Interviewer: The target is an immunity protein Imm33 domain-containing protein from Bacteroidota.

Target sequence: MTYKFTDPANTACFVCNHVLNKQRSISYVTHEAEDGFWQFLCGQNDHPNDEDYKVISLEQVITIDASVNDLYDMPLGIGATRNNQSGKWEPFNLN

Starting nanobody, numbered sequentially like the target: EVQLVESGGGVVQPGGSLRLSCVASRINYRIIPAAWYRQTPGNQRDWLATILTPEFIKYADSVKGRFTVSRDNAKNTVYLQMNSLRPEDTALYYCRDLLYRYWGQGTLVTVSS

This is the structural model for those sequences.
């Protein structure tokens, strides 16, 4: 398993349970400017509770879905979306 | 369209406390994760705190130990408890939704001696 990120392996990542449990692919990613954490989410807005989310390590996210390695150089303050696991990442500014 | 609405601002003496609240204009919109910012005239917004989960909260050094962020799931409300307020805390305070990245219009806090 390749780890392409230069971020520390224990970097905090905010993940929905759908991604964590491999029920949905990762389609919404952000690299947050203020403290360097990442979000890796399914992109749907059907998560009504705190219990629908977890904070896990970036290394654990790569284990769930190694295709996110394509974002290894995404800078702070940038996010990306895609339509499906094989789709291209489309970047956007977080500001 | 969703707007976040901050409230709880006001005038307080140095050393005092205020609790700010943030709710969404749509009753079913969840503010998870959330952050607080503040802005003084002529300056960019400064980040203050982020809450991802109740167990994962981060603060800017300038407010660490004085400010506490929390979320009440039953009320779908994000709070900022501000203690030991100083004149330099005078600012317009904003909450932000980090999922869809909506901003509020802000609530004014004035710390006046």
């Amino acid at each position: 398993m390749t780890y392409k990120f230069t971020d520390p392996a224990n970097t905090a990542c905010f993940v929905c349970n759908h991604v964590l449990n491999k029920q949905r692919s990762i389609s919404y990613v952000t690299h947050e400017a203020e403290d360097g954490f990442w979000q890796f989410l399914c992109g749907q807005n059907d998560h009504p509770n705190d219990e629908d989310y977890k904070v896990i390590s970036l290394e654990q996210v790569i284990t769930i879905d190694a295709s996110v390695n394509d974002l290894y150089d995404m800078p702070l303050g940038i996010g990306a979306t895609r339509n499906n696991q094989s789709g291209k990442w489309e970047p956007f500014n977080l500001n | 369209e969703v707007q976040l609405v901050e409230s709880g601002g006001g005038v307080v003496q140095p050393g005092g406390s205020l609790r700010l609240s943030c709710v969404a204009s749509r009753i079913n919109y969840r503010i998870i994760p959330a952050a607080w910012y503040r802005q003084t005239p002529g300056n960019q917004r400064d980040w203050l705190a982020t809450i991802l989960t109740p167990e994962f909260i981060k603060y800017a050094d300038s407010v660490k130990g004085r400010f506490t962020v929390s979320r009440d799931n039953a009320k779908n409300t994000v709070y900022l408890q501000m203690n030991s307020l100083r004149p330099e805390d005078t600012a317009l305070y904003y909450c932000r939704d980090l999922l869809y990245r909506y901003w509020g219009q802000g609530t004014l806090v004035t710390v006046s001696s």

Designer: All structures here are computed, and each change in binding reflects how a prediction rates that variant's interface, with nothing measured.

Interviewer: What happens with Pro33Val/Glu55Ser/Arg101Asp in the binder?

Designer: The calculation strongly disfavors it, and no reliable complex emerges. In the parent sequence, CDR1's Pro33 rests against target Phe14, while CDR2's Glu55 has no consistent partner. CDR3's Arg101 forms a salt bridge with target Glu32 and a hydrogen bond to the backbone of target Leu94. Aspartate could repel Glu32, but the edits' effects cannot be separated.

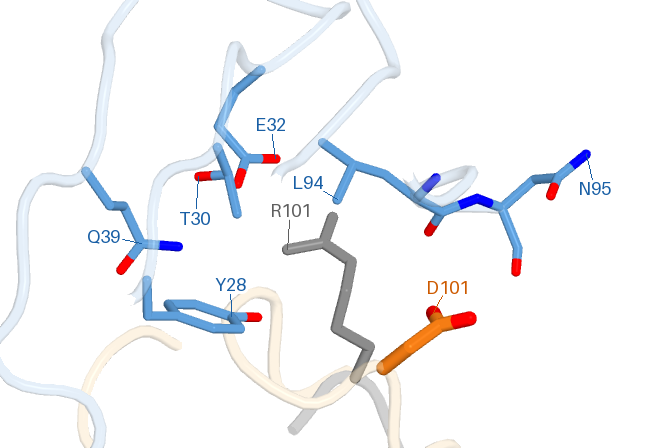
Arg101Asp overlaid on the parent's pose near target Glu32 and Leu94, with the old side chain gray, the new one orange and target residues blue. Each close-up shows one of several predicted models, with close polar atoms joined by dashes; only those that persist from model to model count as bonds in the text.

Interviewer: And Arg101Gly alone?

Designer: It is computed to be unfavorable. Glycine gives up the contacts with target Glu32 and Leu94, and neighboring binder Tyr100 leaves target Asn45. Arginine's reach and charge appear to help anchor CDR3.

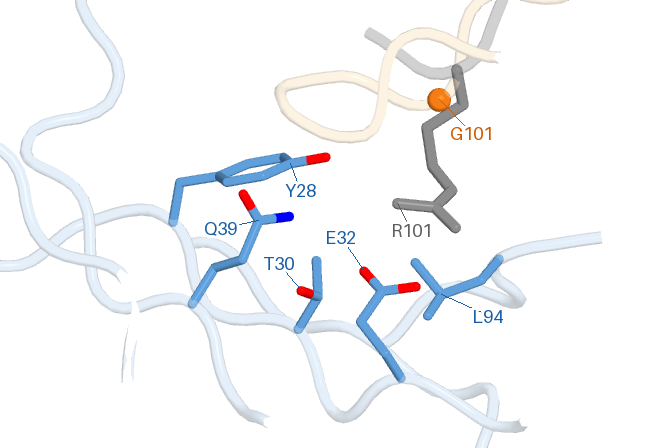
Arg101Gly with target Glu32, Gln39 and Leu94.

Interviewer: How about Leu98Lys, also in CDR3?

Designer: That is computed to be favorable, and it becomes the parent sequence. Lysine keeps leucine's backbone hydrogen bond to target Gln39 and adds salt bridges to target Glu32, Glu34 and Asp35. Binder Trp47 and Thr50 also engage Asp35, although Arg30, Ile32 and Arg96 lose some contacts. A positive charge seems well suited to this acidic patch.

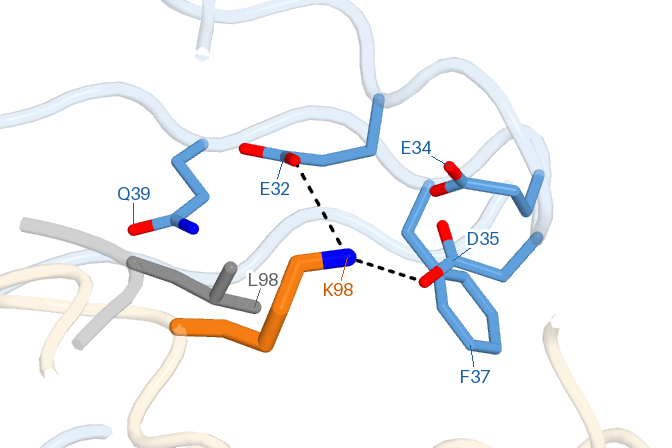
Leu98Lys with target Glu32, Glu34, Asp35 and Gln39.

Interviewer: What does Leu99Tyr/Tyr100Phe/Arg101Pro do to that loop?

Designer: It is heavily disfavored by the calculation. Tyr99 retains leucine's contacts with target Leu41 and Tyr53 and adds hydrogen bonds to Tyr28, Gly43 and Gln44. Phe100 meets target Asn45, where tyrosine only grazed His47 and Tyr53. Proline, however, abandons target Glu32 and Leu94. Losing arginine is a plausible cause, though this design does not isolate it.

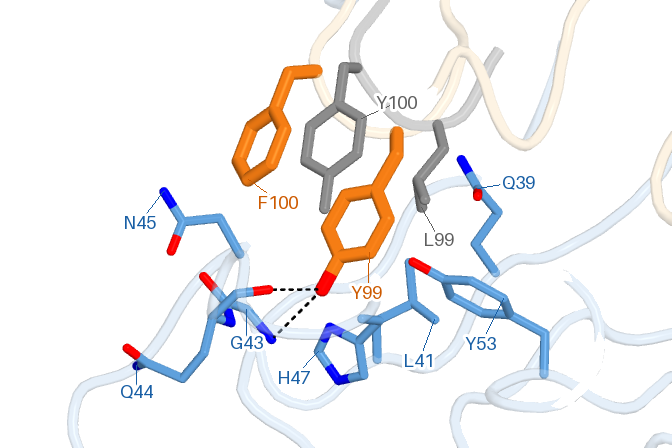
Leu99Tyr/Tyr100Phe with target Leu41, Gly43, Gln44, Asn45 and Tyr53.

Interviewer: And Leu99Gly by itself?

Designer: The calculation disfavors it. Glycine makes a backbone hydrogen bond to target Tyr28, but has no side chain to lay against target Leu41 and Tyr53. The lost hydrophobic contact, or a floppier loop, probably outweighs that bond.

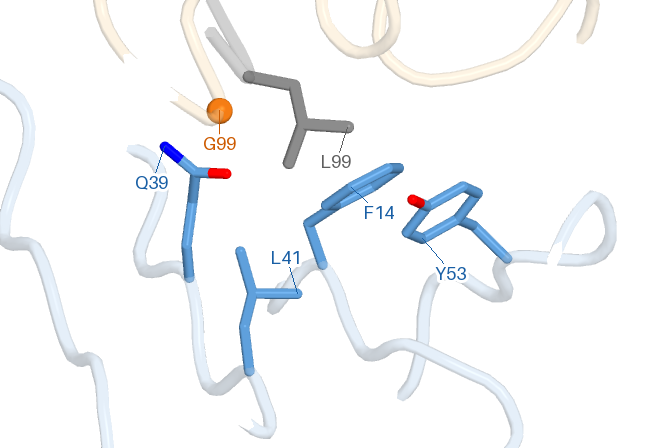
Leu99Gly with target Phe14, Leu41 and Tyr53.

Interviewer: How does Pro33Val/Phe56Asn/Lys98Leu fare?

Designer: It is computed to be unfavorable. Val33 still meets target Phe14. In CDR2, Asn56 keeps phenylalanine's contact with target Val55 but loses Ala12. Leu98 touches target Phe37 and forfeits lysine's salt bridges. That reverses a favorable edit and likely contributes, though the other edits may too.

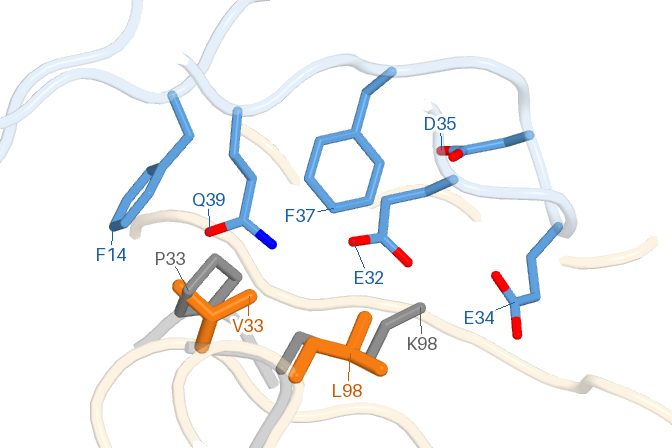
Lys98Leu and Pro33Val with target Phe14, Glu32, Glu34, Asp35 and Phe37.

Interviewer: What about Arg101Tyr?

Designer: It is computed to be strongly unfavorable. Tyrosine hydrogen bonds to target Thr30, Glu32 and Gln39 and still lies against Leu94, yet it cannot form arginine's salt bridge with Glu32. I infer that charge matters more here than extra neutral contacts.

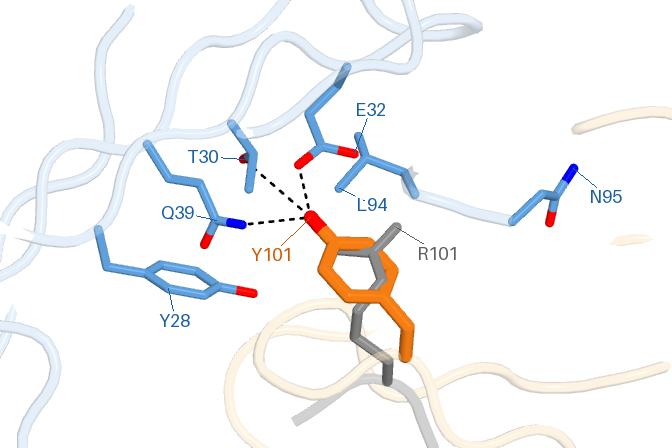
Arg101Tyr with target Thr30, Glu32, Gln39 and Leu94.

Interviewer: And Phe56Tyr?

Designer: The calculation is essentially indifferent, so the parent sequence stays. Both rings sit against target Ala12 and Val55, and the added hydroxyl finds no partner. Binder Leu52 loses contact with target Phe14, and binder Lys58 with target Phe37, at no evident cost.

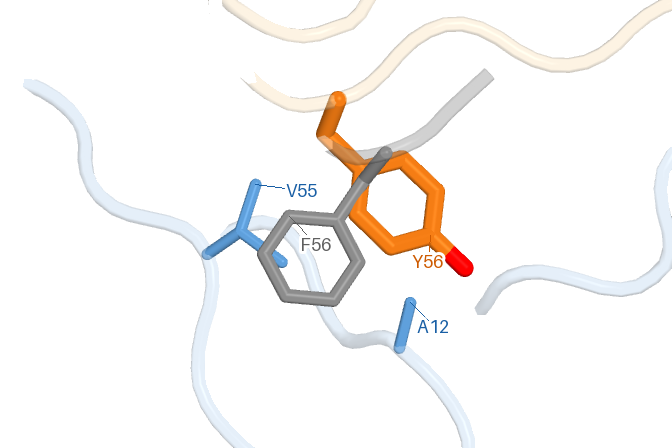
Phe56Tyr with target Ala12 and Val55.

Interviewer: What comes of Arg30Gln in CDR1?

Designer: It is favored by the calculation and carried forward. Arginine leans on target Asn49, whereas glutamine hydrogen bonds to both the backbone and side chain of target Asp50. Binder Ile32 also regains Asn49. The shorter amide may fit this spot better, even with an acidic residue nearby.

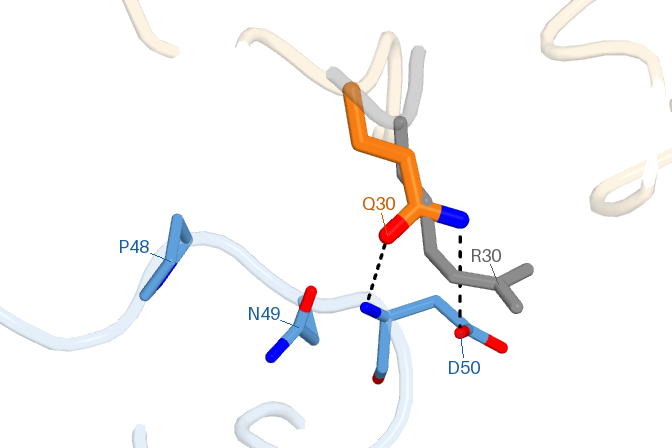
Arg30Gln with target Pro48, Asn49 and Asp50.

Interviewer: How about Thr53Asn/Phe56Ile/Tyr100Thr?

Designer: The combination is computed to be favorable and becomes the parent sequence. Ile56 trades target Ala12 for Phe37 while keeping Val55. In CDR2, Asn53 only brushes target Val55, as threonine did, and Thr100 drops a marginal contact with target Asn45. Binder Leu99 gains target Phe14, while Gln30 keeps only its bond to the Asp50 backbone. Better hydrophobic fit could explain the gain, but no single edit can be credited.

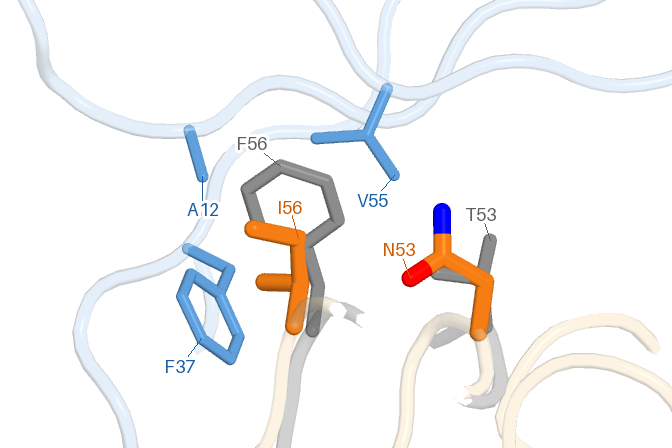
Phe56Ile and Thr53Asn with target Ala12, Phe37 and Val55.

Interviewer: What does Thr50Val in CDR2 do?

Designer: The calculation disfavors it sharply. Valine is about threonine's size but lacks the hydroxyl that bonds to target Asp35. Contact with target Phe37 goes too, and binder Trp47 and Lys98 both lose Asp35. The hydroxyl seems to hold that aspartate in place for its other partners.

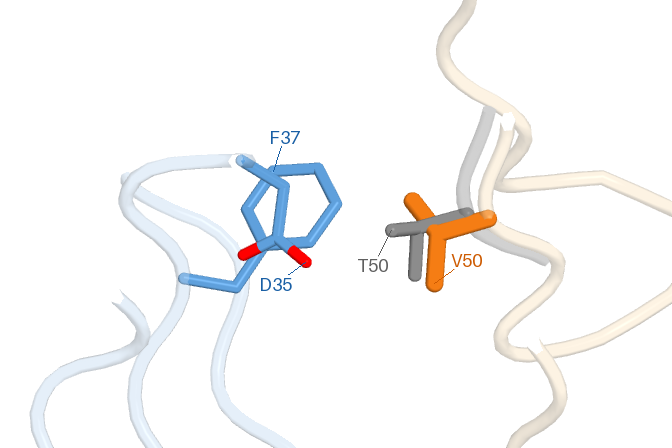
Thr50Val with target Asp35 and Phe37.

Interviewer: And Leu52Phe, in the same loop?

Designer: It is computed to be very unfavorable, and the binder's placement becomes uncertain. Leucine nestles among target Phe14, Phe37 and Val55. A rigid ring may be too large for that space, though there is no dependable geometry to confirm a clash.

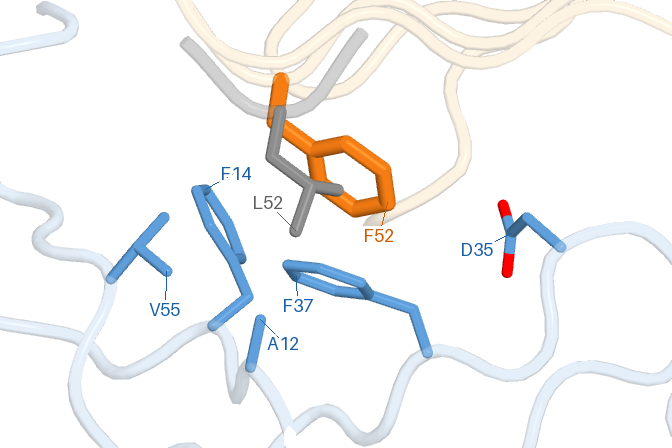
Leu52Phe with target Phe14, Phe37 and Val55.

Interviewer: What about Thr50Ile?

Designer: It is strongly disfavored by the calculation, with no trustworthy binding mode. Like valine, isoleucine cannot supply threonine's hydrogen bond to target Asp35, and it adds bulk near Phe37. Both results suggest a need for a small polar side chain.

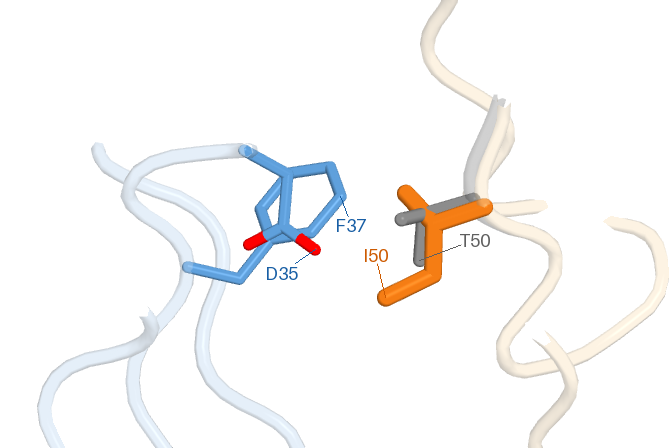
Thr50Ile overlaid on the parent's pose, with target Asp35 and Phe37.

Interviewer: How does Arg101Gly fare in the current parent sequence?

Designer: Here it is computed to be strongly unfavorable, and the model cannot place the binder with confidence. The gains elsewhere apparently do not make arginine's contacts with target Glu32 and Leu94 dispensable.

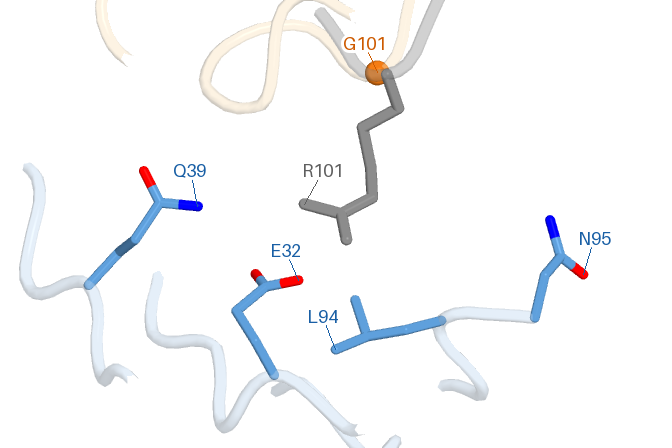
Arg101Gly with target Glu32, Leu94 and Asn95.

Interviewer: And Ile32His/Lys58Glu/Arg101Leu?

Designer: The calculation heavily disfavors it and finds no convincing complex. In the parent sequence, CDR1's Ile32 touches target Phe14, Asn49, Asp50 and Tyr53. CDR2's Lys58 lies along target Asp35 and Phe37, bonding to the Asp35 backbone. Glutamate there could repel Asp35, and Leu101 cannot pair with target Glu32. Any of the edits might be responsible.

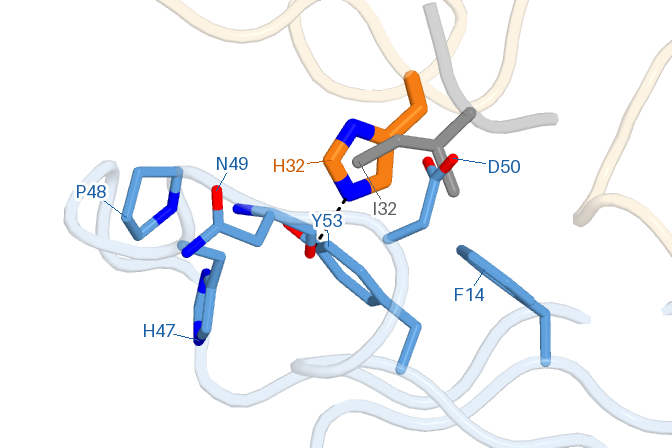
Ile32His with target Phe14, Asn49, Asp50 and Tyr53.

Interviewer: What happens with Ile56Leu?

Designer: It is computed to be unfavorable. Both isomers touch target Phe37 and Val55, so the contacts do not explain the difference. The position of the side chain's branch may matter.

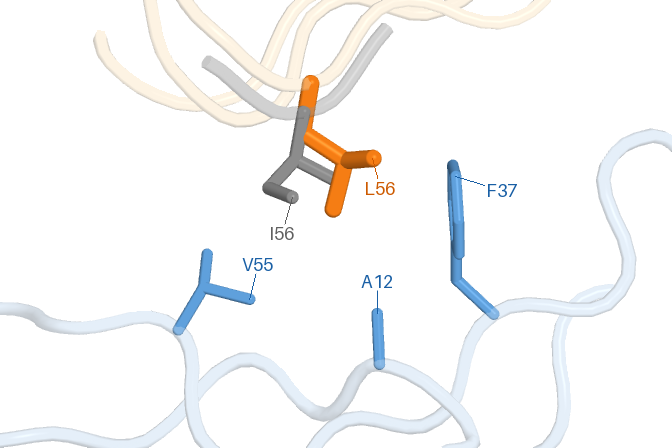
Ile56Leu with target Ala12, Phe37 and Val55.

Interviewer: And Pro33Ile?

Designer: The calculation disfavors it by a wide margin. Isoleucine still reaches target Phe14, but binder Gln30 loses its hydrogen bond to the backbone of target Asp50. Proline's ring may set the shape of CDR1. That would fit the unfavorable designs containing Val33, although they carry other edits.

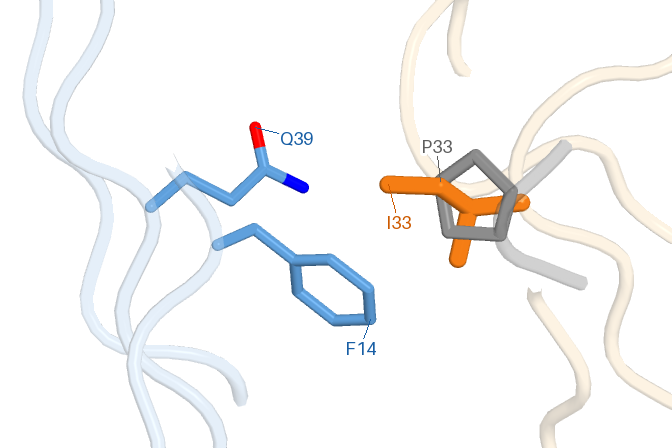
Pro33Ile with target Phe14 and Gln39.

Interviewer: How about Lys58Tyr?

Designer: It is computed to be highly unfavorable. Tyrosine stays against target Asp35 but loses the bond to its backbone and the contact with Phe37. Binder Thr50 and Ile56 also leave Phe37, and Leu52 leaves target Phe14, although Lys98 picks up Phe37. The ring seems to unsettle the fit across CDR2.

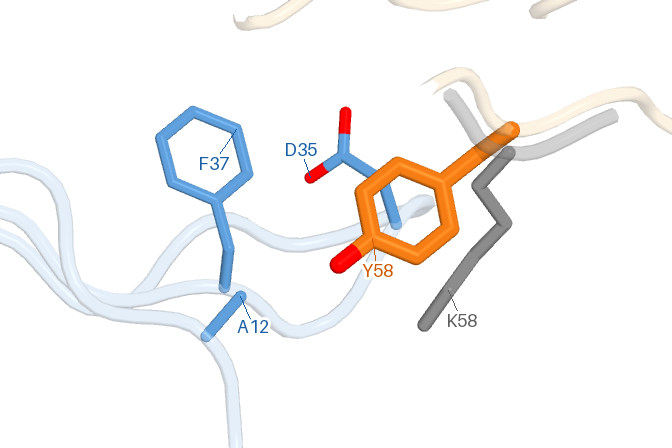
Lys58Tyr with target Ala12, Asp35 and Phe37.

Interviewer: What does Gln30Glu do?

Designer: It is disfavored by the calculation. Glutamate keeps the hydrogen bond to the backbone of target Asp50 and touches Asn49, but brings a negative charge close to Asp50's own. Binder Ile32, Leu52 and Ile56 also lose contacts. Repulsion is the likely explanation.

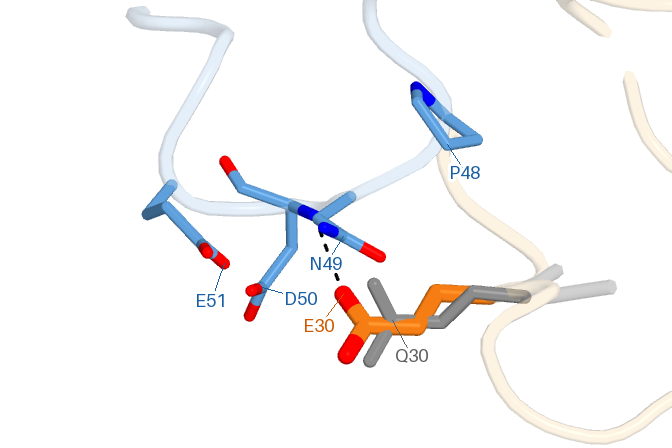
Gln30Glu with target Asn49, Asp50 and Glu51.

Interviewer: Which design is best overall?

Designer: The one carrying Arg30Gln/Thr53Asn/Phe56Ile/Leu98Lys/Tyr100Thr. The calculation favors it strongly over the starting nanobody, and its interface is predicted with confidence.

Its sequence: EVQLVESGGGVVQPGGSLRLSCVASRINYQIIPAAWYRQTPGNQRDWLATILNPEIIKYADSVKGRFTVSRDNAKNTVYLQMNSLRPEDTALYYCRDKLTRYWGQGTLVTVSS

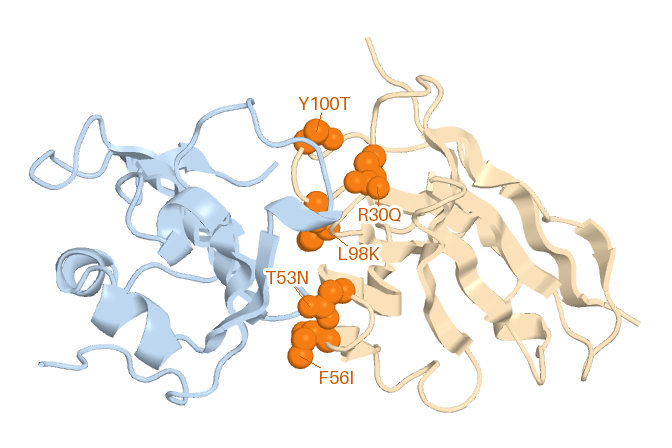
The final complex, with the target pale blue, the binder pale orange and side chains that differ from the start as orange spheres.

Interviewer: What does this target want from a binder?

Designer: The predictions favor positive charge facing the target's acidic stretch from Glu32 to Asp35. Binder Arg101 pairs with Glu32 and Lys98 with Glu32 and Asp35, while Thr50's hydroxyl and Lys58 hydrogen bond to Asp35. Framework Tyr37 and Trp47 meet target Glu34, though no edit tests them.

Against target Phe14, Phe37, Tyr53 and Val55, the predictions favor closely fitted nonpolar side chains: binder Ile32, Pro33, Leu52, Ile56 and Leu99. Beside target Asp50 they favor a neutral amide at binder position 30, with untested framework Arg71 and Asn73 also engaging that aspartate.

They argue against replacing the binder's Arg101, putting a nonpolar residue at 50, introducing rings at 52 or 58, exchanging Pro33 for a branched side chain, stripping the side chain from 99, or placing a negative charge at 30.